# Designing a minibinder for Mediator subunit 6

The target is Mediator of RNA polymerase II transcription subunit 6.

Target sequence: MAAVDIRDNLLGISWVDSSWIPILNSGSVLDYFSERSNPFYDRTCNNEVVKMQRLTLEHLNQMVGVEYILLHAQEPILFIIRKQQRQSPTQVIPLADYYIIAGVIYQAPDLGSVINSRVVSVLTFFKH

Starting binder: SSAEEKEARMRELEAVARELGKENGPELAFFLRPVVRELREVQREYGPRNAELLRQLVEVFETALRVVEREARKAEAEAAAQ

The predicted pose of the binder on its target:
């Protein structure tokens, strides 16, 4: 997880815990992402505070700091999680996006967030 | 119609992929290629279950990948010509 991995092959880094695959859904995927061995999870994030205090994810918008949100889901195959820096209830700075495909987590490149937005738009249309 | 709306959304995706691919094609292709590979592996494993969802996911990501790869090859060819 060191800086060497990030510099050498950022887009080649992936992570999975296959024992979770049968139980992944919109309600469980953020818990999955919080697994200790997942290199993409910042354990100092506000999601950990909310989880330890048994609060709901709505409480995130009242905190300042790093958080992870479920940006999009096409159950059971695709989930998109966004890491973001929250400044206020209405102001966030996106930091990274992660694709979870059949349980395998990939980090999108910074430029991928624009393609990510268009992918979500197309997939959202398909849901209707 | 919904078919016309789907086509419009796909064209928007293609346009964005083309613009991003002009300068960042190799990086984006490197990211999208394993995504498409995983979706196709899942497609084989799931069989008919979720077949339509998987077809749509593959269509979207393969389209983006195809466009980005084309832009990367164009940039390589232009650089080699100079």
């Amino acid at each position: 997880m060191a800086a060497v991995d990030i510099r050498d092959n950022l887009l080649g880094i992936s992570w999975v815990d296959s024992s979770w695959i049968p139980i992944l859904n919109s309600g469980s995927v953020l818990d999955y992402f919080s697994e200790r061995s997942n290199p993409f999870y910042d354990r100092t994030c506000n999601n950990e505070v909310v989880k330890m205090q048994r609060l709901t994810l709505e409480h995130l918008n009242q905190m300042v700091g790093v958080e992870y949100i479920l940006l999009h889901a096409q159950e059971p195959i695709l989930f998109i999680i966004r890491k973001q820096q929250r400044q206020s209830p209405t102001q966030v700075i996106p930091l990274a996006d992660y694709y979870i495909i059949a349980g395998v987590i990939y980090q999108a490149p910074d430029l991928g967030s624009v393609i990510n937005s268009r992918v979500v738009s197309v997939l959202t249309f398909f849901k209707h | 119609s919904s078919a016309e709306e789907k086509e419009a959304r796909m064209r928007e995706l293609e346009a964005v992929a083309r613009e991003l691919g002009k300068e960042n094609g190799p990086e984006l292709a490197f990211f999208l290629r394993p995504v498409v590979r995983e979706l196709r592996e899942v497609q084989r494993e799931y069989g008919p279950r979720n077949a339509e969802l998987l077809r749509q996911l593959v269509e979207v990501f393969e389209t983006a990948l195809r466009v980005v790869e084309r832009e990367a090859r164009k940039a390589e060819a232009e650089a080699a010509a100079q």

All structures and outcomes below are computed predictions, and none has been tested experimentally.

## 1. E5L

Would you classify E5L as affinity-enhancing, affinity-reducing or neutral? Strongly affinity-reducing, by prediction. In the starting design, our incumbent, Glu5 on the first helix rests against the target's Phe125. Leucine might seem a natural partner for that ring, yet the variant has no reliable bound position. The old contact does not explain so large a loss.

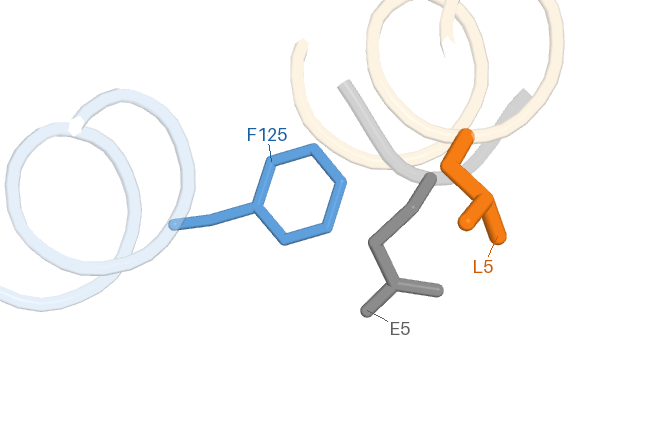
E5L beside target Phe125, with the old side chain gray, the new one orange and the target blue. Only one of the repeated predictions is pictured each time, with dashes for its possible hydrogen bonds; only those that persist from model to model count as bonds in the text.

## 2. K6V

Plainly put, does K6V help or harm binding? It is predicted to harm it greatly. The binder's Lys6 lies against the target's helical Phe125 and Phe126, and with valine the model cannot place the binder confidently. A short, branched side chain may lack the reach of lysine's carbon chain.

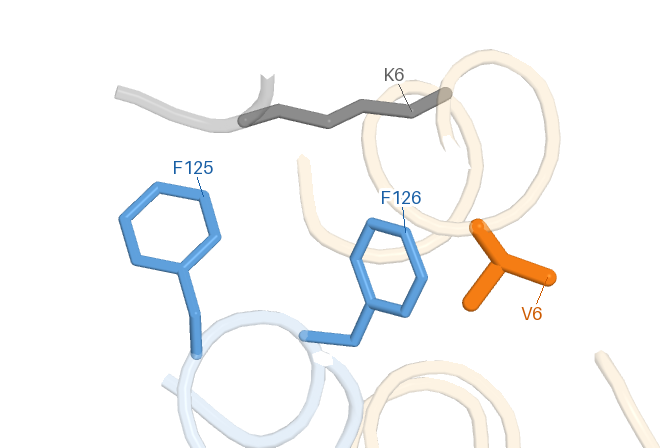
K6V, laid onto the incumbent's pose, near target Phe125 and Phe126.

## 3. K6Y

May I ask whether K6Y is bad news for binding? Yes, the prediction is very bad news. Offering the same phenylalanines an aromatic partner also leaves the binding mode uncertain. Size alone cannot explain both results, so lysine's flexibility or charge may matter.

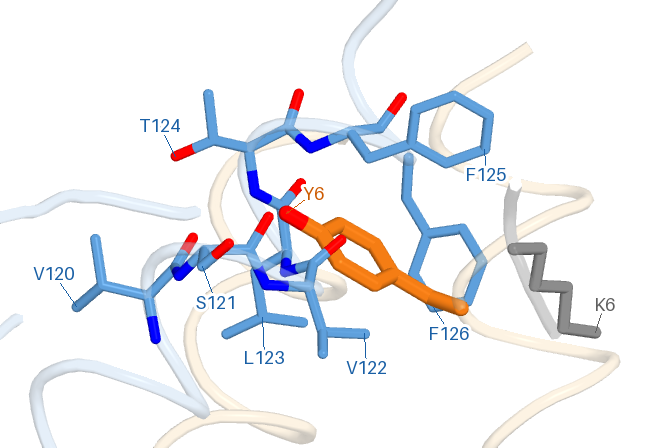
K6Y, laid onto the incumbent's pose, beside target residues Val120 to Phe126.

## 4. M10N+F31I+L39V+V68N

Would you expect M10N+F31I+L39V+V68N to destabilise the complex? Yes, it is likely much less stable, and no convincing arrangement emerges. In the incumbent, Met10 touches target Val122, Leu39 touches Ile101, and Phe31 nestles among Leu11, Tyr99 and Gln107 to Pro109. The binder's Val68 has no lasting target contact. Smaller or more polar side chains plausibly erode hydrophobic packing, but no single change can be blamed.

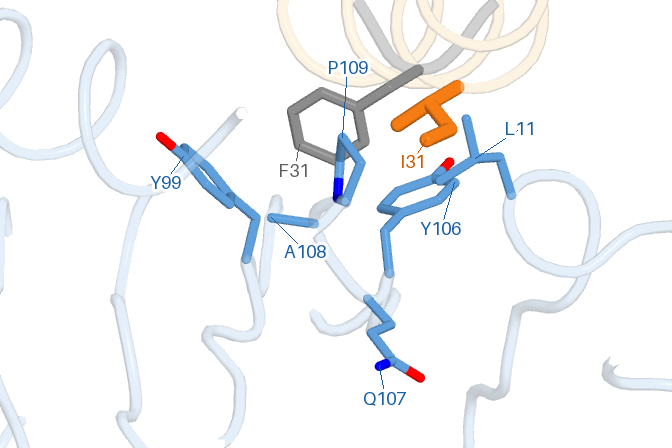
F31I, laid onto the incumbent's pose, among target Leu11, Tyr99 and Tyr106 to Pro109.

## 5. E5L+L20F+V35A+F61E

Does E5L+L20F+V35A+F61E weaken binding? Yes, severely in the model, which finds no dependable complex. Besides altering Glu5, the variant enlarges Leu20 against target Val114 and Ile115, shrinks Val35 against Ile101, and puts a charge where Phe61 meets Tyr99 and Val119. Burying glutamate is usually costly, but E5L alone already fares very poorly, so the other changes cannot be judged.

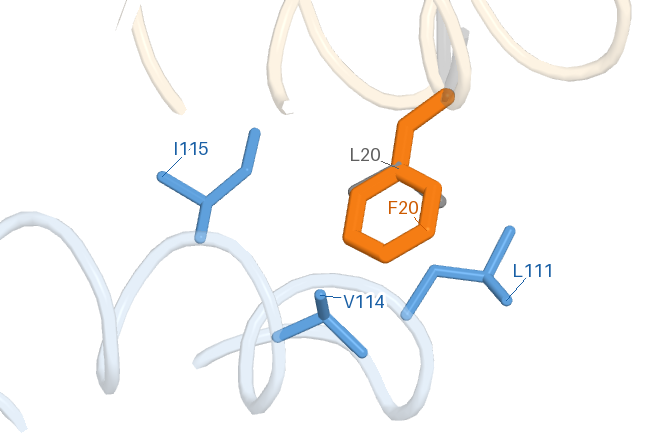
L20F, laid onto the incumbent's pose, near target Leu111, Val114 and Ile115.

## 6. L28R

Is L28R affinity-enhancing, affinity-reducing or neutral? It is predicted to be sharply affinity-reducing. The binder's Leu28 sits against target Leu111 and Ile115, and arginine leaves its placement unresolved. This greasy patch probably has little to offer a charged group.

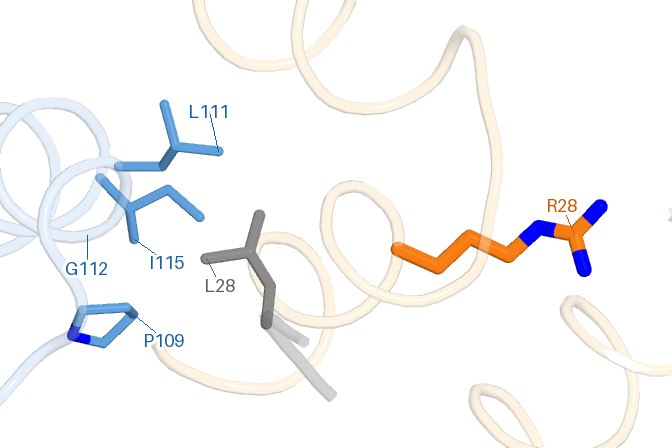
L28R, laid onto the incumbent's pose, near target Pro109, Leu111, Gly112 and Ile115.

## 7. L54F

Does L54F help or harm binding? It harms predicted binding, though less drastically than the earlier changes. Leu54, on the binder's second helix, leans on Ile77 in a target strand. The phenylalanine variant yields no trustworthy pose, perhaps because a rigid ring fits this spot poorly.

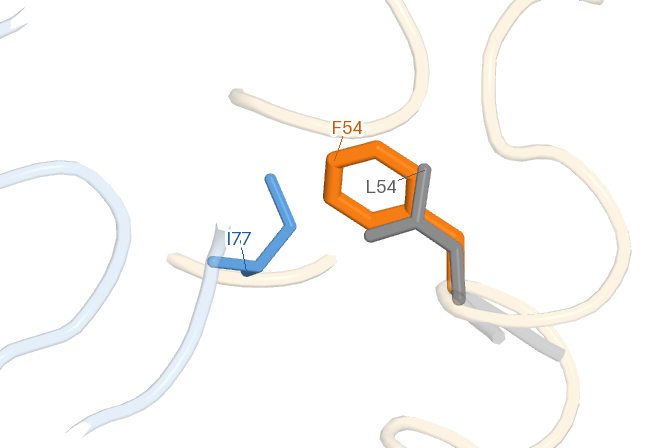
L54F beside target Ile77.

## 8. F61V

Is F61V bad news for binding? Yes, the computed loss is large. Phe61, on the second helix, spans target Tyr99 and Val119, and with valine the model settles on no clear complex. The smaller side chain probably cannot fill the space between them.

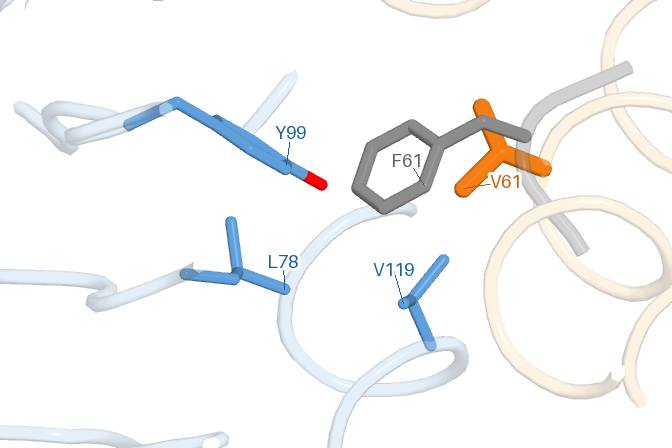
F61V near target Leu78, Tyr99 and Val119.

## 9. R9K+P34R+N50Y+E76A

Would you expect R9K+P34R+N50Y+E76A to destabilise the complex? No, the complex is likely stabilised, and this variant becomes the incumbent. Lys9 keeps arginine's hydrogen bond to target Ser121 while its packing shifts from Val122 to Phe125. Arg34 lies against Tyr106, which proline only grazed. Tyr50, in the binder's loop, retains the contact with target Pro76, and the binder's position 76 stays clear of the target.

Elsewhere, the binder's Val60 reaches Leu123 and Phe61 reaches Leu78. Fuller packing may explain the gain, but the credit belongs to the set.

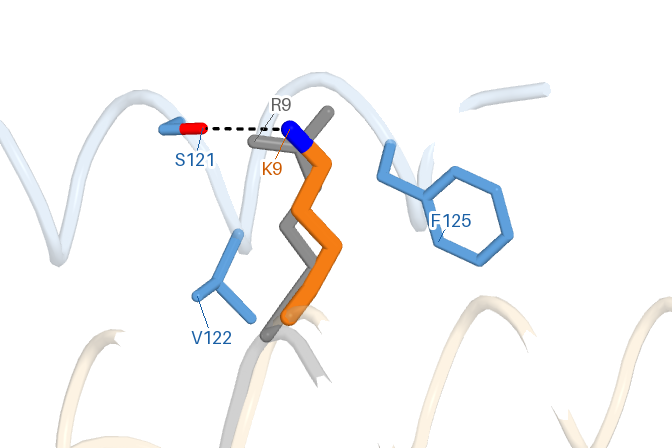
R9K near target Ser121, Val122 and Phe125.

## 10. F61M

Does F61M weaken binding? Yes, predicted binding is far weaker. Methionine still touches target Tyr99 and Val119 but loses Leu78, and new contacts elsewhere do not compensate. Taken with F61V, this suggests the pocket needs phenylalanine's broad ring as well as its hydrophobicity.

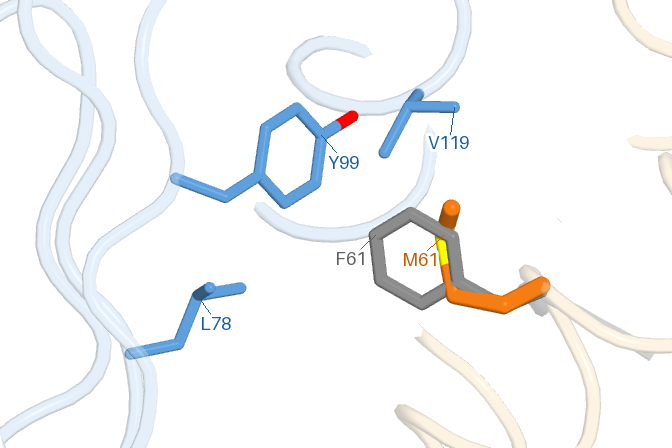
F61M among target Leu78, Tyr99 and Val119.

## 11. L28Q

How would you classify the effect of L28Q on affinity? Strongly reducing, the model says. The incumbent's Leu28 rests on target Ile115, whereas the glutamine variant cannot be positioned with confidence. Since both arginine and uncharged glutamine fare badly, polarity is the likely problem.

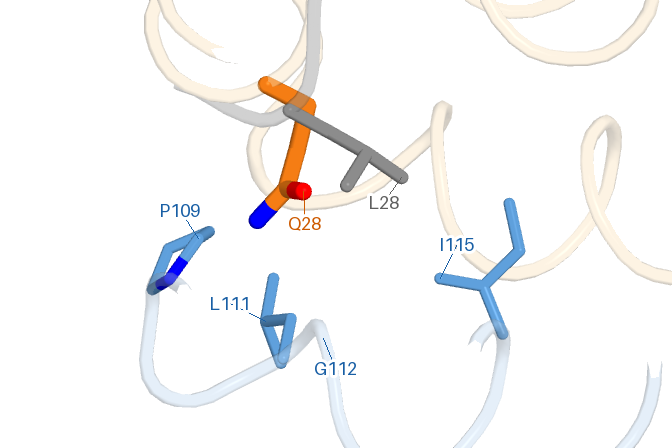
L28Q, laid onto the incumbent's pose, near target Pro109, Leu111, Gly112 and Ile115.

## 12. F31I

Plainly, does F31I help or harm? It does great harm to predicted binding. The binder's Phe31 covers target Tyr99, Ala108 and Pro109, and isoleucine leaves no credible bound arrangement. Now isolated, this change suggests that a flat ring suits the tyrosine and proline better than a branched chain does.

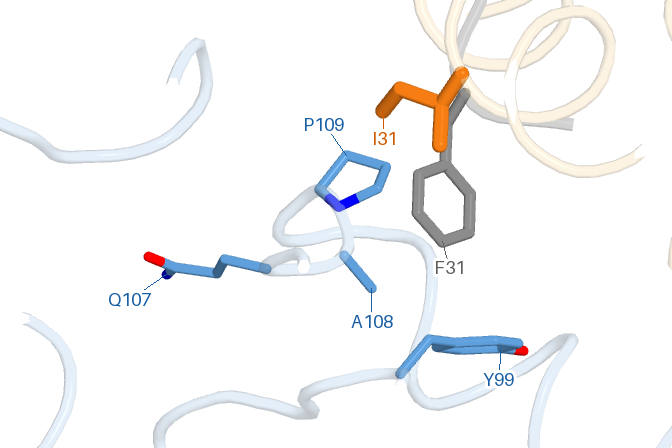
F31I, laid onto the incumbent's pose, near target Tyr99 and Gln107 to Pro109.

## 13. E59Y

Might E59Y be bad news for binding? No, the prediction is good news, and the change is carried forward. Glu59, on the second helix, hardly reaches target Phe126, while tyrosine packs against it. The binder's Met10 also gains Phe126, and Val60 trades Val119 for Val122. An aromatic neighbour probably covers the target's ring better than a carboxylate can.

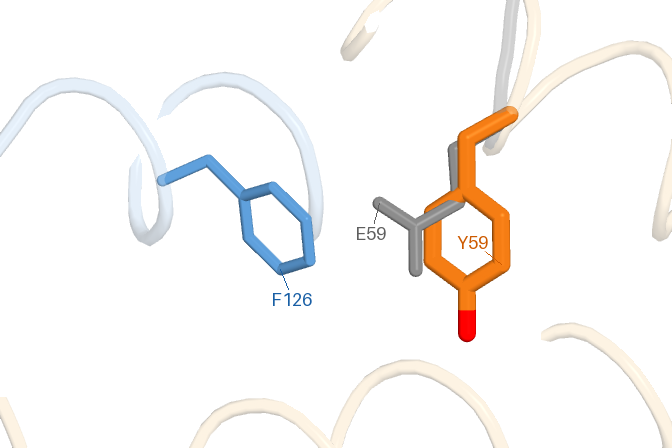
E59Y beside target Phe126.

## 14. V35W

Would you expect V35W to destabilise the complex? Yes, it is likely destabilised a great deal. Val35 sits on target Ile101, whereas tryptophan contacts Tyr99, Tyr106 and Ala108 instead. Although some contacts appear elsewhere, the binder's Phe31 loses Tyr99, Glu38 loses Ile101 and Leu54 loses Ile77. The bulky ring seems to crowd out well-placed neighbours.

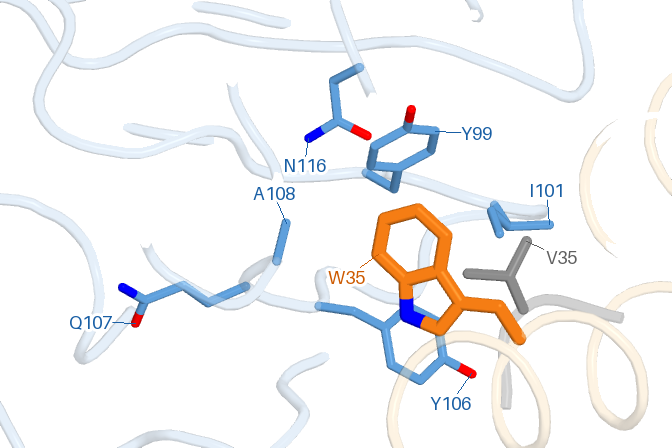
V35W among target Tyr99, Ile101, Tyr106 and Ala108.

## 15. E38R

Does E38R weaken binding? No, it is predicted to strengthen it greatly, making this the new incumbent. Glu38, on the first helix, touches target Ile101 and Tyr106 and hydrogen-bonds to the tyrosine. Arginine gives up that bond but keeps the packing, adds Val104, and hydrogen-bonds to the backbone of Ile101 and Ala102.

Arginine can donate hydrogen bonds to backbone carbonyls, which glutamate normally cannot, and this probably anchors the helix. Nearby, the binder's Arg34 gains a bond to the backbone of target Ile13, and Val42 meets Ala102.

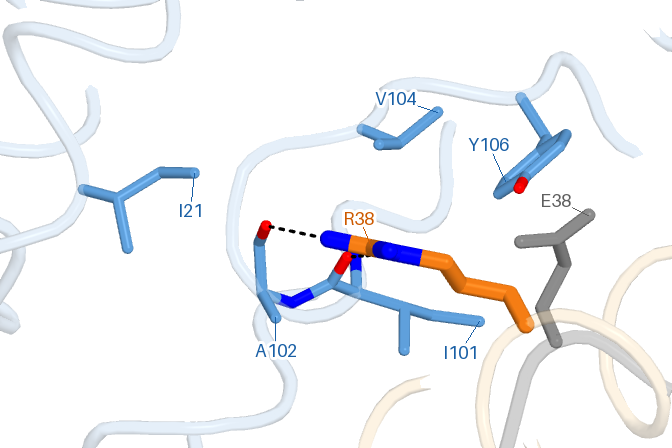
E38R near target Ile101, Ala102, Val104 and Tyr106.

## 16. F30W+F31L+Y59H+F61L

Is F30W+F31L+Y59H+F61L affinity-enhancing, affinity-reducing or neutral? Heavily affinity-reducing, as modelled. Trp30 preserves the contacts with target Leu11 and Gly12. However, Leu31 loses Tyr99 and Gln107, His59 only brushes Phe126, and Leu61 loses Leu78 and Tyr99. The binder's Arg34 also drops its backbone bond. The changes cannot be separated, though the result fits the earlier cost of removing either ring at 31 or 61.

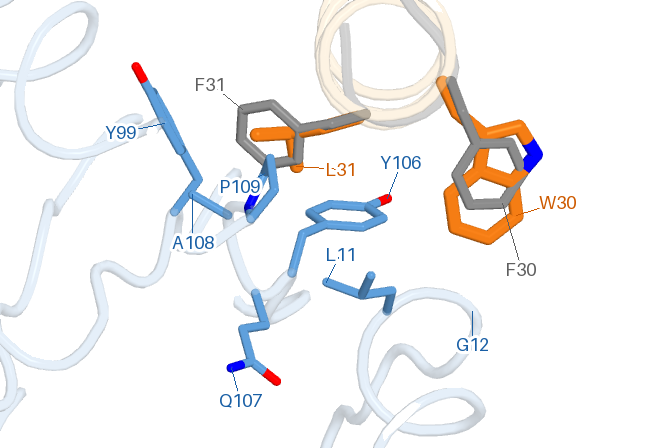
F31L and F30W near target Leu11, Gly12, Tyr99 and Tyr106 to Pro109.

## 17. K22R+Y46I+Q56N+L57I

Does K22R+Y46I+Q56N+L57I help or harm binding? Neither, really, by prediction, so the incumbent stays. The binder's position 22 makes no lasting target contact either way. Ile46 still meets target Ile77, Asn56 still meets Phe126, and Ile57 keeps Ile77 and Leu123 while losing Leu78. Gains and losses elsewhere may roughly cancel.

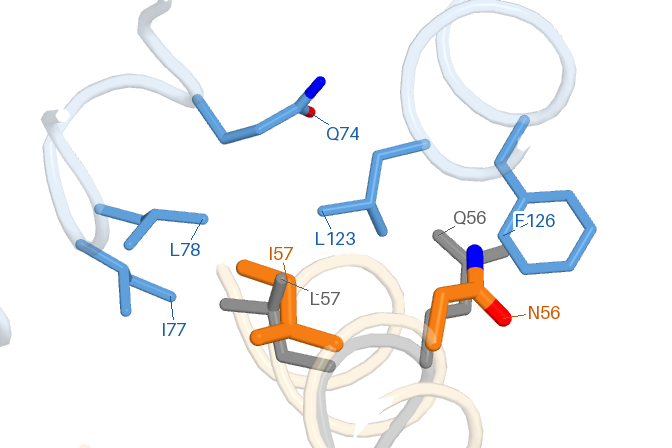
L57I and Q56N near target Ile77, Leu78, Leu123 and Phe126.

## What this target wants from a binder

The best design carries R9K+P34R+N50Y+E76A+E59Y+E38R. It is predicted to bind far better than the start, with a confidently modelled interface.

Final binder: SSAEEKEAKMRELEAVARELGKENGPELAFFLRRVVRRLREVQREYGPRYAELLRQLVYVFETALRVVEREARKAAAEAAAQ

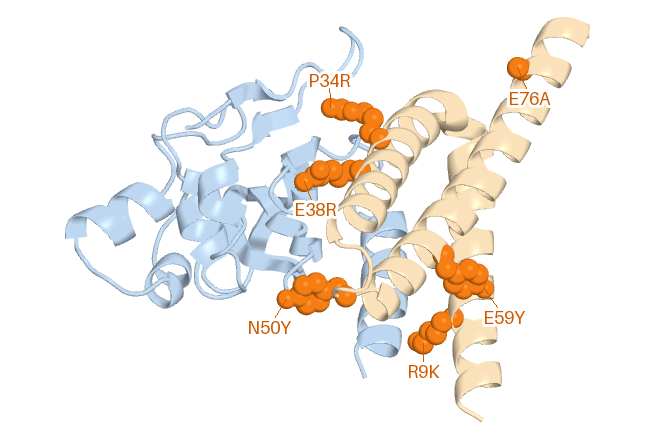
The final complex, with the target pale blue, the binder pale orange and the changed side chains as orange spheres.

The predictions favor a hydrophobic core that fits closely. Keep phenylalanine at binder position 31, against target Tyr99 and Gln107 to Pro109, and at 61, against Leu78, Tyr99 and Val119. Keep leucine at 28 for Ile115 and at 54 for Ile77, and a compact valine at 35 for Ile101.

Around that core, they most clearly favor Arg38, which bonds to the target backbone at Ile101 and Ala102, and also Tyr59 against Phe126. Lys9, Arg34, Tyr50 and Ala76 are supported only as a group, although Arg34 joins the binder's Arg37 in forming salt bridges to target Asp8 in the final model.

They argue against polar side chains at 28, non-aromatic ones at 31 or 61, and bulky rings at 35 or 54. They also favor leaving Glu5 and Lys6 in place, even though both face hydrophobic target rings.